Student: The target is an EthD domain-containing protein from leotiomyceta.

Target sequence: MATKQRLLRFTILVKRNPAFSEEEFQSYWTNTHVPQVQDWLTRHGVLKYTQYHTPSSVRNQAKSIPGLAQATIAEWDGFVELLMPDMSCFDAAQKDPYYLQVVVPDEMKFADPANSQIIIGWEEVYIQDGKIVELQPGGNLVTA

Starting minibinder: SGMSSAEEAEWIRELRQAARFLKRFLRRQGAGPAEVMRRAYRILKFYLSAEDLDRFMRILAGL

The predicted pose of the binder on its target:
């Protein structure tokens, strides 16, 4: 009987720097921030890095759907999901001088970390690329 | 495992460089000394452990 191991899903709920328009934020995050962080995240064991872009135009589309008209739509400018073996990856990344020299200053330019939040959990996958992933006892382990 | 003395000294230098950057950044946005301390705490609380945040804030106060 195999022991199930859960990879850590680390999510950051992001508010944009109010000095940036939504378009400026989206463009900077994709085009300027990503190239500065990919290698740093990779060398510290991050297995997956995904950005979710959630501007007001997308959120407003949900309001035109009658079944969602009364739903509370969370108002984040985006969120980041990182998949990693455990929290030691983040600790190591934080101790890399690159974190304080490059990553943190760059994030302060386009984001508002004082009003951002973190969610921690694990990922289980039951549909991938339009196909059912067969249910496993104890949930599906995400492997690298 | 824990840091060597050389690694610890390098980390302190990195915290000091970040503190100088953040002070300049916030002062350019019009923050006075007290506001620099408050804003820096709120920003760096997101990024640093409690121990490193305390150390950072002491460094920043001395600049």
């Amino acid at each position: 009987m195999a022991t199930k191991q859960r990879l850590l899903r680390f999510t950051i709920l992001v508010k944009r720097n109010p000095a940036f328009s939504e378009e400026e934020f989206q463009s900077y995050w994709t085009n300027t921030h990503v190239p500065q962080v990919q290698d740093w995240l990779t060398r510290h064991g991050v297995l997956k890095y995904t950005q979710y872009h959630t501007p007001s135009s997308v959120r407003n589309q949900a309001k035109s759907i009658p079944g969602l008209a009364q739903a509370t739509i969370a108002e984040w400018d985006g969120f980041v999901e990182l998949l990693m073996p455990d929290m030691s990856c983040f600790d190591a990344a934080q101790k890399d001088p690159y974190y304080l020299q490059v990553v943190v200053p760059d994030e302060m330019k386009f984001a508002d970390p004082a009003n951002s939040q973190i969610i921690i959990g694990w990922e289980e996958v039951y549909i991938q690329d339009g196909k059912i992933v067969e249910l496993q006892p104890g949930g599906n382990l995400v492997t690298a | 495992s824990g840091m060597s003395s050389a690694e610890e000294a390098e980390w302190i230098r990195e915290l000091r460089q970040a503190a100088r950057f953040l002070k300049r950044f916030l002062r350019r946005q019009g923050a006075g000394p007290a506001e620099v301390m408050r804003r820096a705490y709120r920003i760096l609380k997101f990024y640093l452990s409690a121990e490193d945040l305390d150390r950072f804030m002491r460094i920043l106060a001395g600049l």

Tutor: All structures and binding effects here are computed rather than measured, and may be mistaken.

Student: What does the binder edit Y47W do?

Tutor: Tyr47, on helix 2, lies against the target's Tyr99, Val104, Glu107 and Pro113. It hydrogen-bonds to Glu107 and, through its backbone, to Gln94 and Tyr99. Predicted binding is weaker than for the starting design. The mutant has no reliable placement, so I can only infer that tryptophan is too bulky or misses the hydroxyl's bond.

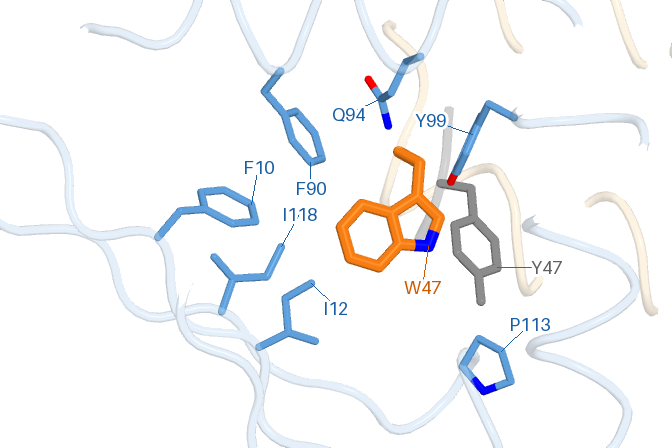
Y47W, with the old side chain gray, the new one orange and target residues blue, including Gln94, Tyr99 and Pro113. These views use one predicted model apiece and draw its polar contacts as dashes; a bond that most other predictions lack is treated as absent in the text.

Student: And A18L, on helix 1?

Tutor: Ala18 touches the target's Leu100. This mutant is expected to be a much stronger binder and becomes the current lead. Leucine reaches the target's Val104 and Pro105, probably filling hydrophobic space that alanine leaves empty. That apparently outweighs losing the bond to target Gln94 and a salt bridge between binder Asp52 and target Lys95.

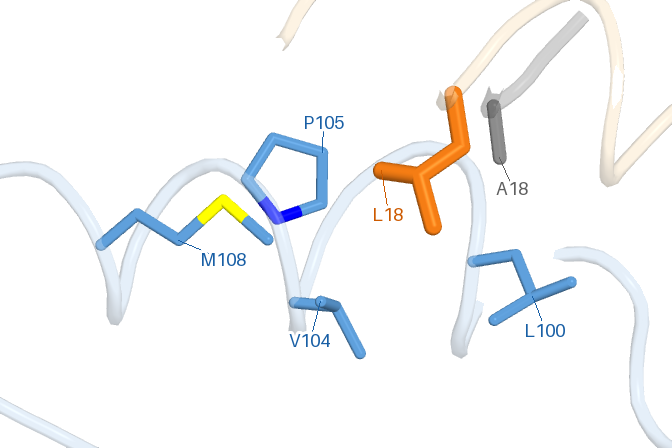
A18L beside target Leu100, Val104, Pro105 and Met108.

Student: With Leu18 in place, what about F21I?

Tutor: Phe21 covers the target's Pro105, Met108 and Lys109. The modelled interaction gets weaker. Isoleucine keeps only Pro105, suggesting that it lacks the ring's reach across this patch.

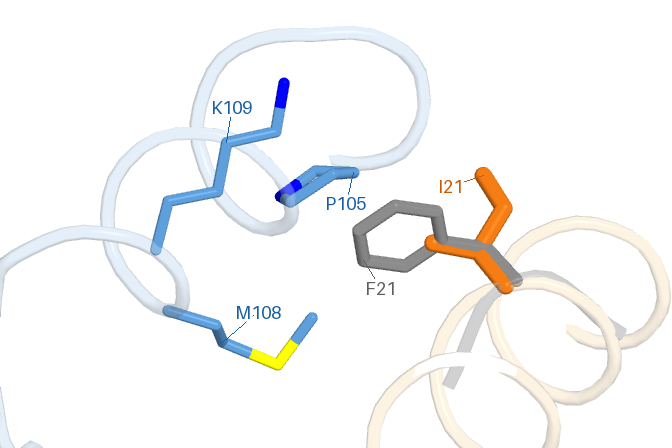
F21I with target Pro105, Met108 and Lys109.

Student: How does I43T fare?

Tutor: Ile43, on helix 2, rests against the target's Met108 and Pro113. Predicted binding is about the same, so the current lead keeps isoleucine. Threonine holds both contacts, perhaps because it branches similarly near the backbone.

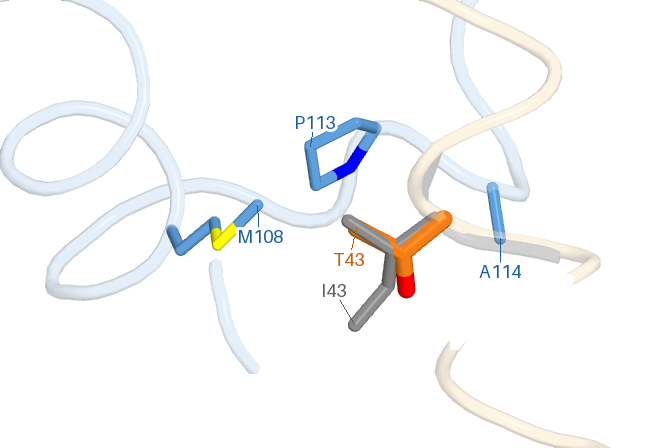
I43T near target Met108, Pro113 and Ala114.

Student: What happens with F21A/R42K?

Tutor: Phe21 spans its patch, while Arg42 on helix 2 touches target Ala114 and hydrogen-bonds to Asn115. The mutant is a poorer predicted binder. Ala21 makes no lasting contact, Lys42 only grazes Ala114, and binder Phe25 loses target Met108 and Lys109. Removing the ring is a plausible cause, given F21I, but this pair doesn't separate the edits.

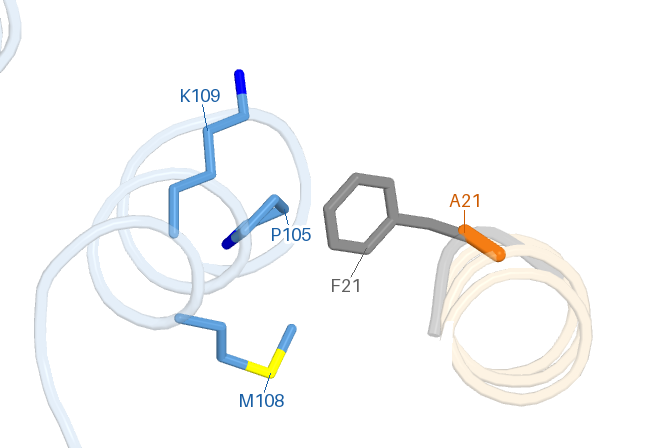
F21A facing target Pro105, Met108 and Lys109.

Student: And R42M by itself?

Tutor: This replaces the arginine that meets target Ala114 and Asn115. The modelled interaction hardly changes, and Arg42 stays. Methionine loses the hydrogen bond and just brushes Ala114, so those contacts seem to contribute little.

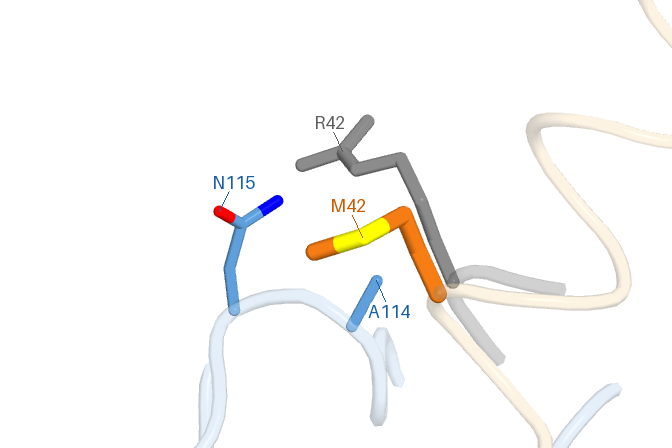
R42M alongside target Ala114 and Asn115.

Student: What about Q17S?

Tutor: Gln17, on helix 1, has no persistent partner on the target. Predicted binding is essentially unchanged, and the edit is left out. Serine finds no partner either, which probably explains the indifference.

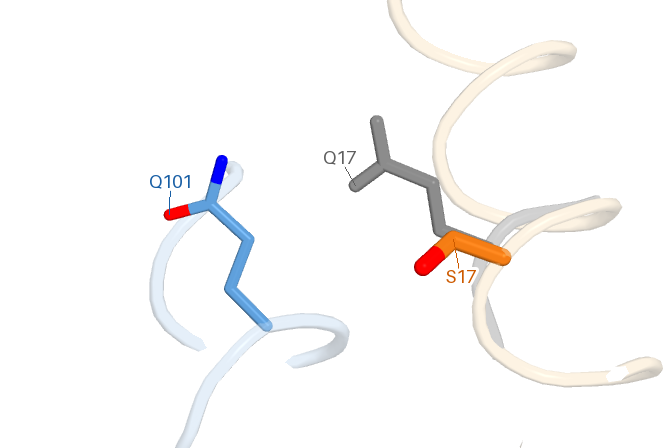
Q17S with target Gln101.

Student: How does L18M compare?

Tutor: Leu18 sits on the target's Val104 and Pro105. The mutant is expected to be a weaker binder than the current lead. Methionine keeps both and adds target Leu100, but binder Leu15 loses Leu100 and binder Phe25 loses target Lys109. The longer, more flexible chain may unsettle its neighbours.

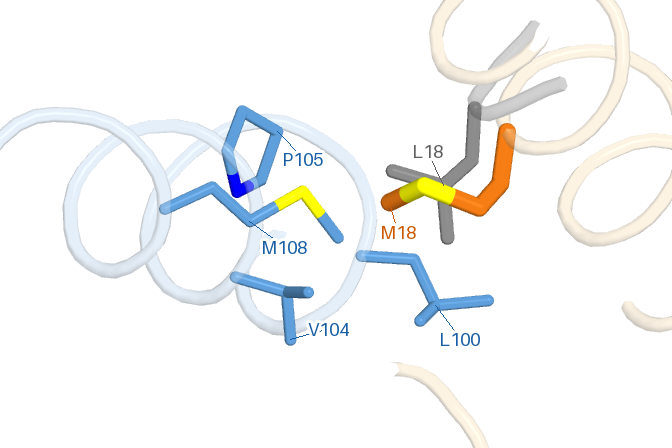
L18M among target Leu100, Val104, Pro105 and Met108.

Student: And L18F/F21Y?

Tutor: Together, Leu18 and Phe21 cover the target's Val104, Pro105, Met108 and Lys109. Predicted binding stays about level, so neither edit is kept. Phe18 adds target Leu100 and Met108, while Tyr21 loses Lys109. Binder Glu14 and Leu15 also let go of Leu100, and Phe25 of Lys109, so gains and losses may cancel.

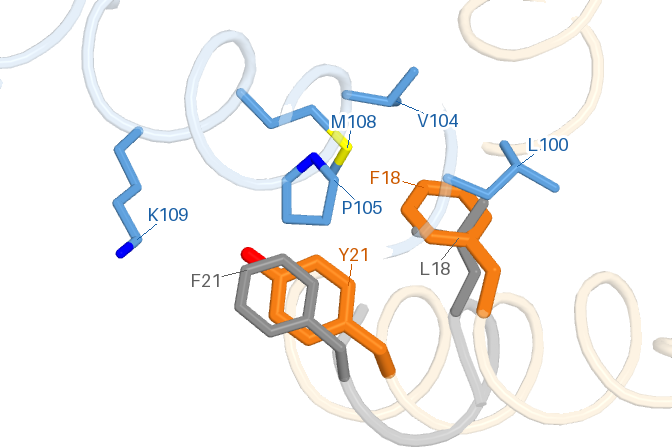
L18F/F21Y against target Leu100, Val104, Pro105, Met108 and Lys109.

Student: What does Q17D/F46Y do?

Tutor: Gln17 has no regular contact, whereas Phe46 on helix 2 nestles against target Ile12, Pro113, Ser116 and Ile118. The modelled interaction gets much weaker. There is no trustworthy bound arrangement to inspect. Its location makes position 46 the likelier cause, though this pair alone can't exclude the new charge at 17.

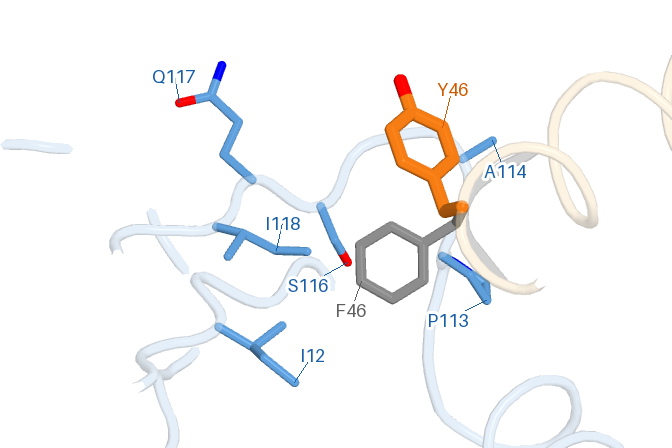
F46Y with target residues including Ile12, Pro113, Ser116 and Ile118.

Student: What comes of Q17H?

Tutor: Again, the glutamine has no steady hold on the target. This is a comparable predicted binder, and Gln17 remains. Histidine doesn't engage either, consistent with a position outside the interface.

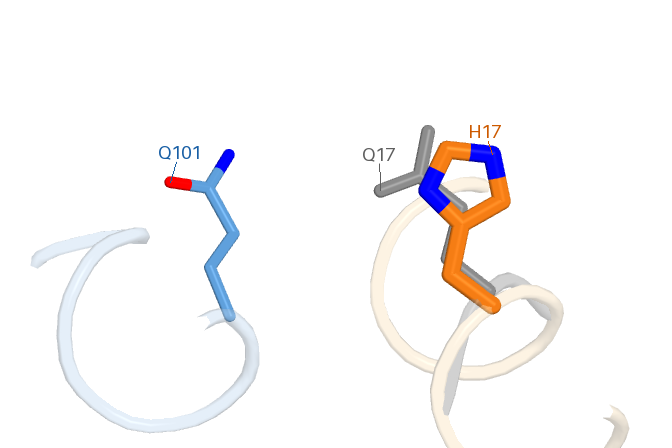
Q17H with target Gln101.

Student: How about L15Q/F25D?

Tutor: Both are on helix 1, where Leu15 meets target Leu100 and Phe25 meets target Met108 and Lys109. Predicted binding is weaker. Gln15 only skims Leu100, Asp25 has no stable contact, and binder Trp11 and Glu14 lose Leu100 too. Polar side chains probably cover this greasy surface poorly, though neither edit can be singled out.

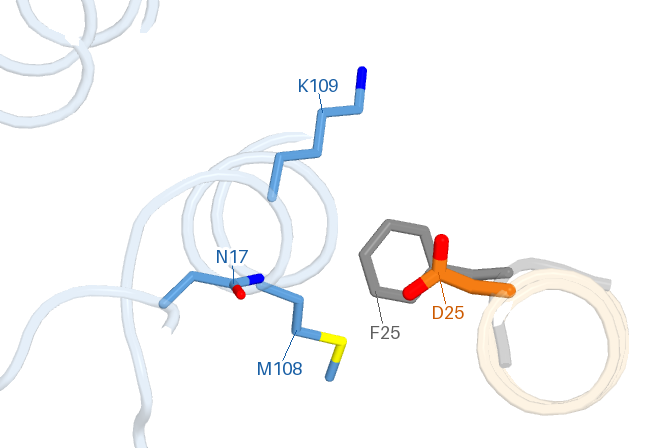
F25D near target Asn17, Met108 and Lys109.

Student: And F46Y alone?

Tutor: Phe46 contacts the target's strand residues Ile12 and Ile118 and loop residues Pro113 and Ser116. The mutant is a far poorer predicted binder. It can't be placed with confidence, and shows that F46Y suffices for a drop like that of Q17D/F46Y. Perhaps the rigid ring forces its added hydroxyl somewhere it can't be accommodated.

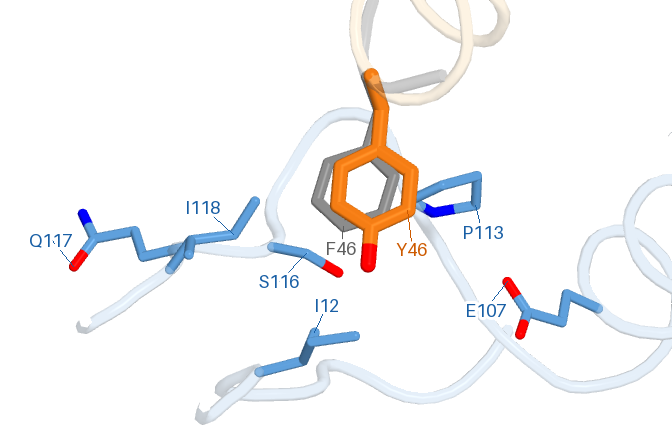
F46Y amid target residues including Ile12, Glu107, Pro113 and Ile118.

Student: What does L15V change?

Tutor: Leu15 leans on target Leu100. The modelled interaction is about as strong as before, and Leu15 stays. Valine scarcely reaches Leu100, binder Trp11 and Glu14 lose it, and Glu14 loses its hydrogen bond to target Gln101. Binder Leu18 picks up Leu100, which may compensate.

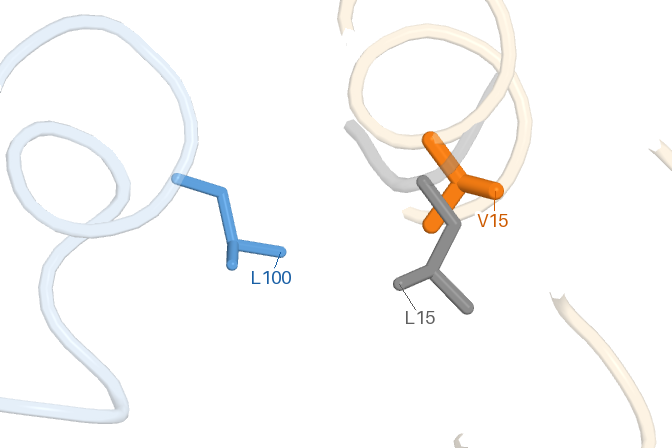
L15V beside target Leu100.

Student: What about E14A/F46R?

Tutor: Glu14, on helix 1, touches target Pro97, Leu100 and Gln101, hydrogen-bonding to the last. Phe46 occupies its site by target Ile12 and Ile118. Predicted binding is stronger, and both edits join Leu18 in the current lead. Ala14 keeps Leu100, Arg46 hydrogen-bonds to target Ser116, and binder Glu10 and Trp11 gain Pro97. Meanwhile, binder Arg42 loses its bond to target Asn115, and binder Ile43 loses target Pro113. Alanine may let helix 1 settle closer, and flexible arginine may position a polar group as tyrosine cannot, but neither effect is isolated.

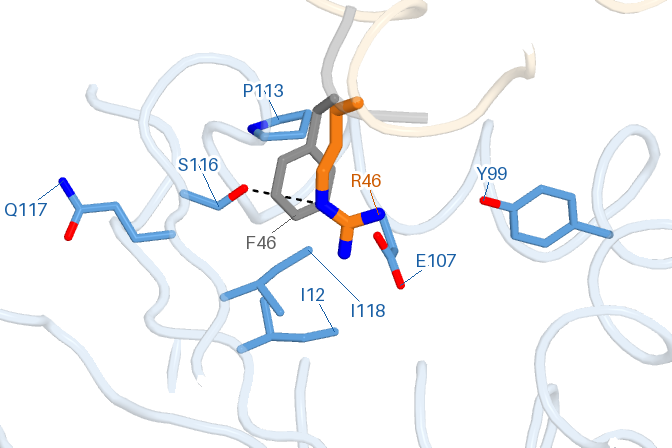
F46R with target residues including Ile12, Glu107, Pro113 and Ser116.

Student: On that background, how does L18Y do?

Tutor: Leu18 still rests on target Val104 and Pro105. The mutant is expected to be a much weaker binder. No dependable structure shows why. Since phenylalanine is tolerated here alongside F21Y, burying a hydroxyl may matter more than ring size, although the backgrounds differ.

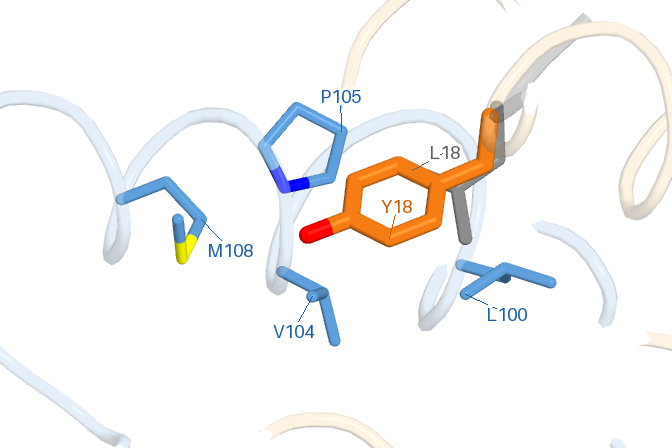
L18Y facing target Leu100, Val104, Pro105 and Met108.

Student: And L22A?

Tutor: Leu22, on helix 1, contacts target Met108. The modelled interaction gets stronger, so Ala22 enters the current lead. Alanine hardly reaches Met108, but binder Ile43 regains target Pro113. Removing bulk might let the helices seat better, though the contacts don't fully explain the gain.

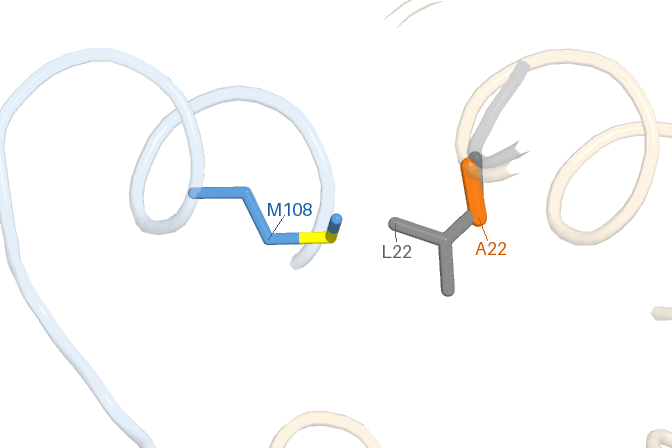
L22A next to target Met108.

Student: What happens with F21M/Y47Q?

Tutor: Phe21 covers target Pro105, Met108 and Lys109, and Tyr47 lies against target Tyr99, Val104, Glu107 and Pro113. Predicted binding is far weaker. Met21 loses Lys109. Gln47 preserves the hydrogen bonds to Tyr99 and Glu107 but no longer packs against either, and binder Arg46 shifts its bonding to the backbone of target Ala114 and Ser116. Hydrogen bonds seem unable to replace aromatic packing, though each edit's share is unknown.

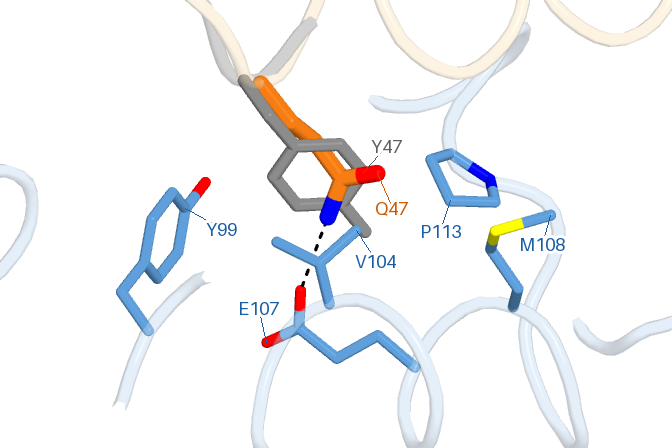
Y47Q among target Tyr99, Val104, Glu107, Met108 and Pro113.

Student: Which design comes out best overall?

Tutor: The one carrying E14A/A18L/L22A/F46R, a far better predicted binder than the start, with a confidently modelled interface.

Its sequence: SGMSSAEEAEWIRALRQLARFAKRFLRRQGAGPAEVMRRAYRILKRYLSAEDLDRFMRILAGL

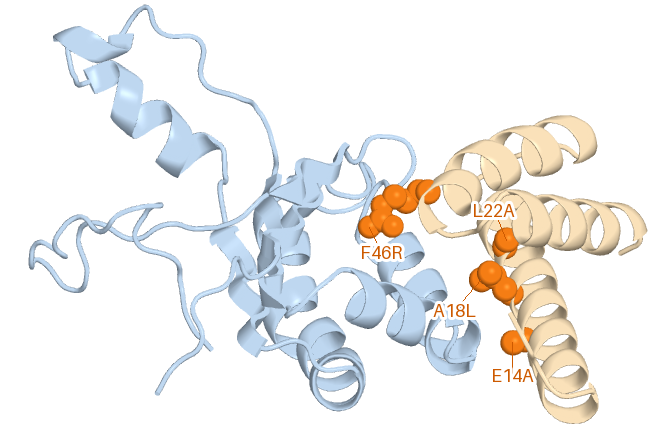
The whole final complex, with the target pale blue, the binder pale orange and side chains that differ from the start as orange spheres.

Student: So what does this target want from a binder?

Tutor: The predictions favor hydrophobic cover along the target's helical surface from Pro97 to Lys109. On binder helix 1, that means Trp11 and Leu15 over target Leu100, leucine at 18 over Val104 and Pro105, and aromatic rings at 21 and 25 over Met108. On helix 2, they favor Tyr47, which combines packing with hydrogen bonds. Small alanine is preferred to leucine at 22, and Ala14 with Arg46 is favored as a pair. Positions 17, 42 and 43 tolerate the single edits tried, and 15 accepts valine.

The predictions argue against tyrosine at 18 or 46, alanine or methionine at 18, tryptophan at 47, giving up the ring at 21 alone or with that at 47, and making 15 and 25 polar together.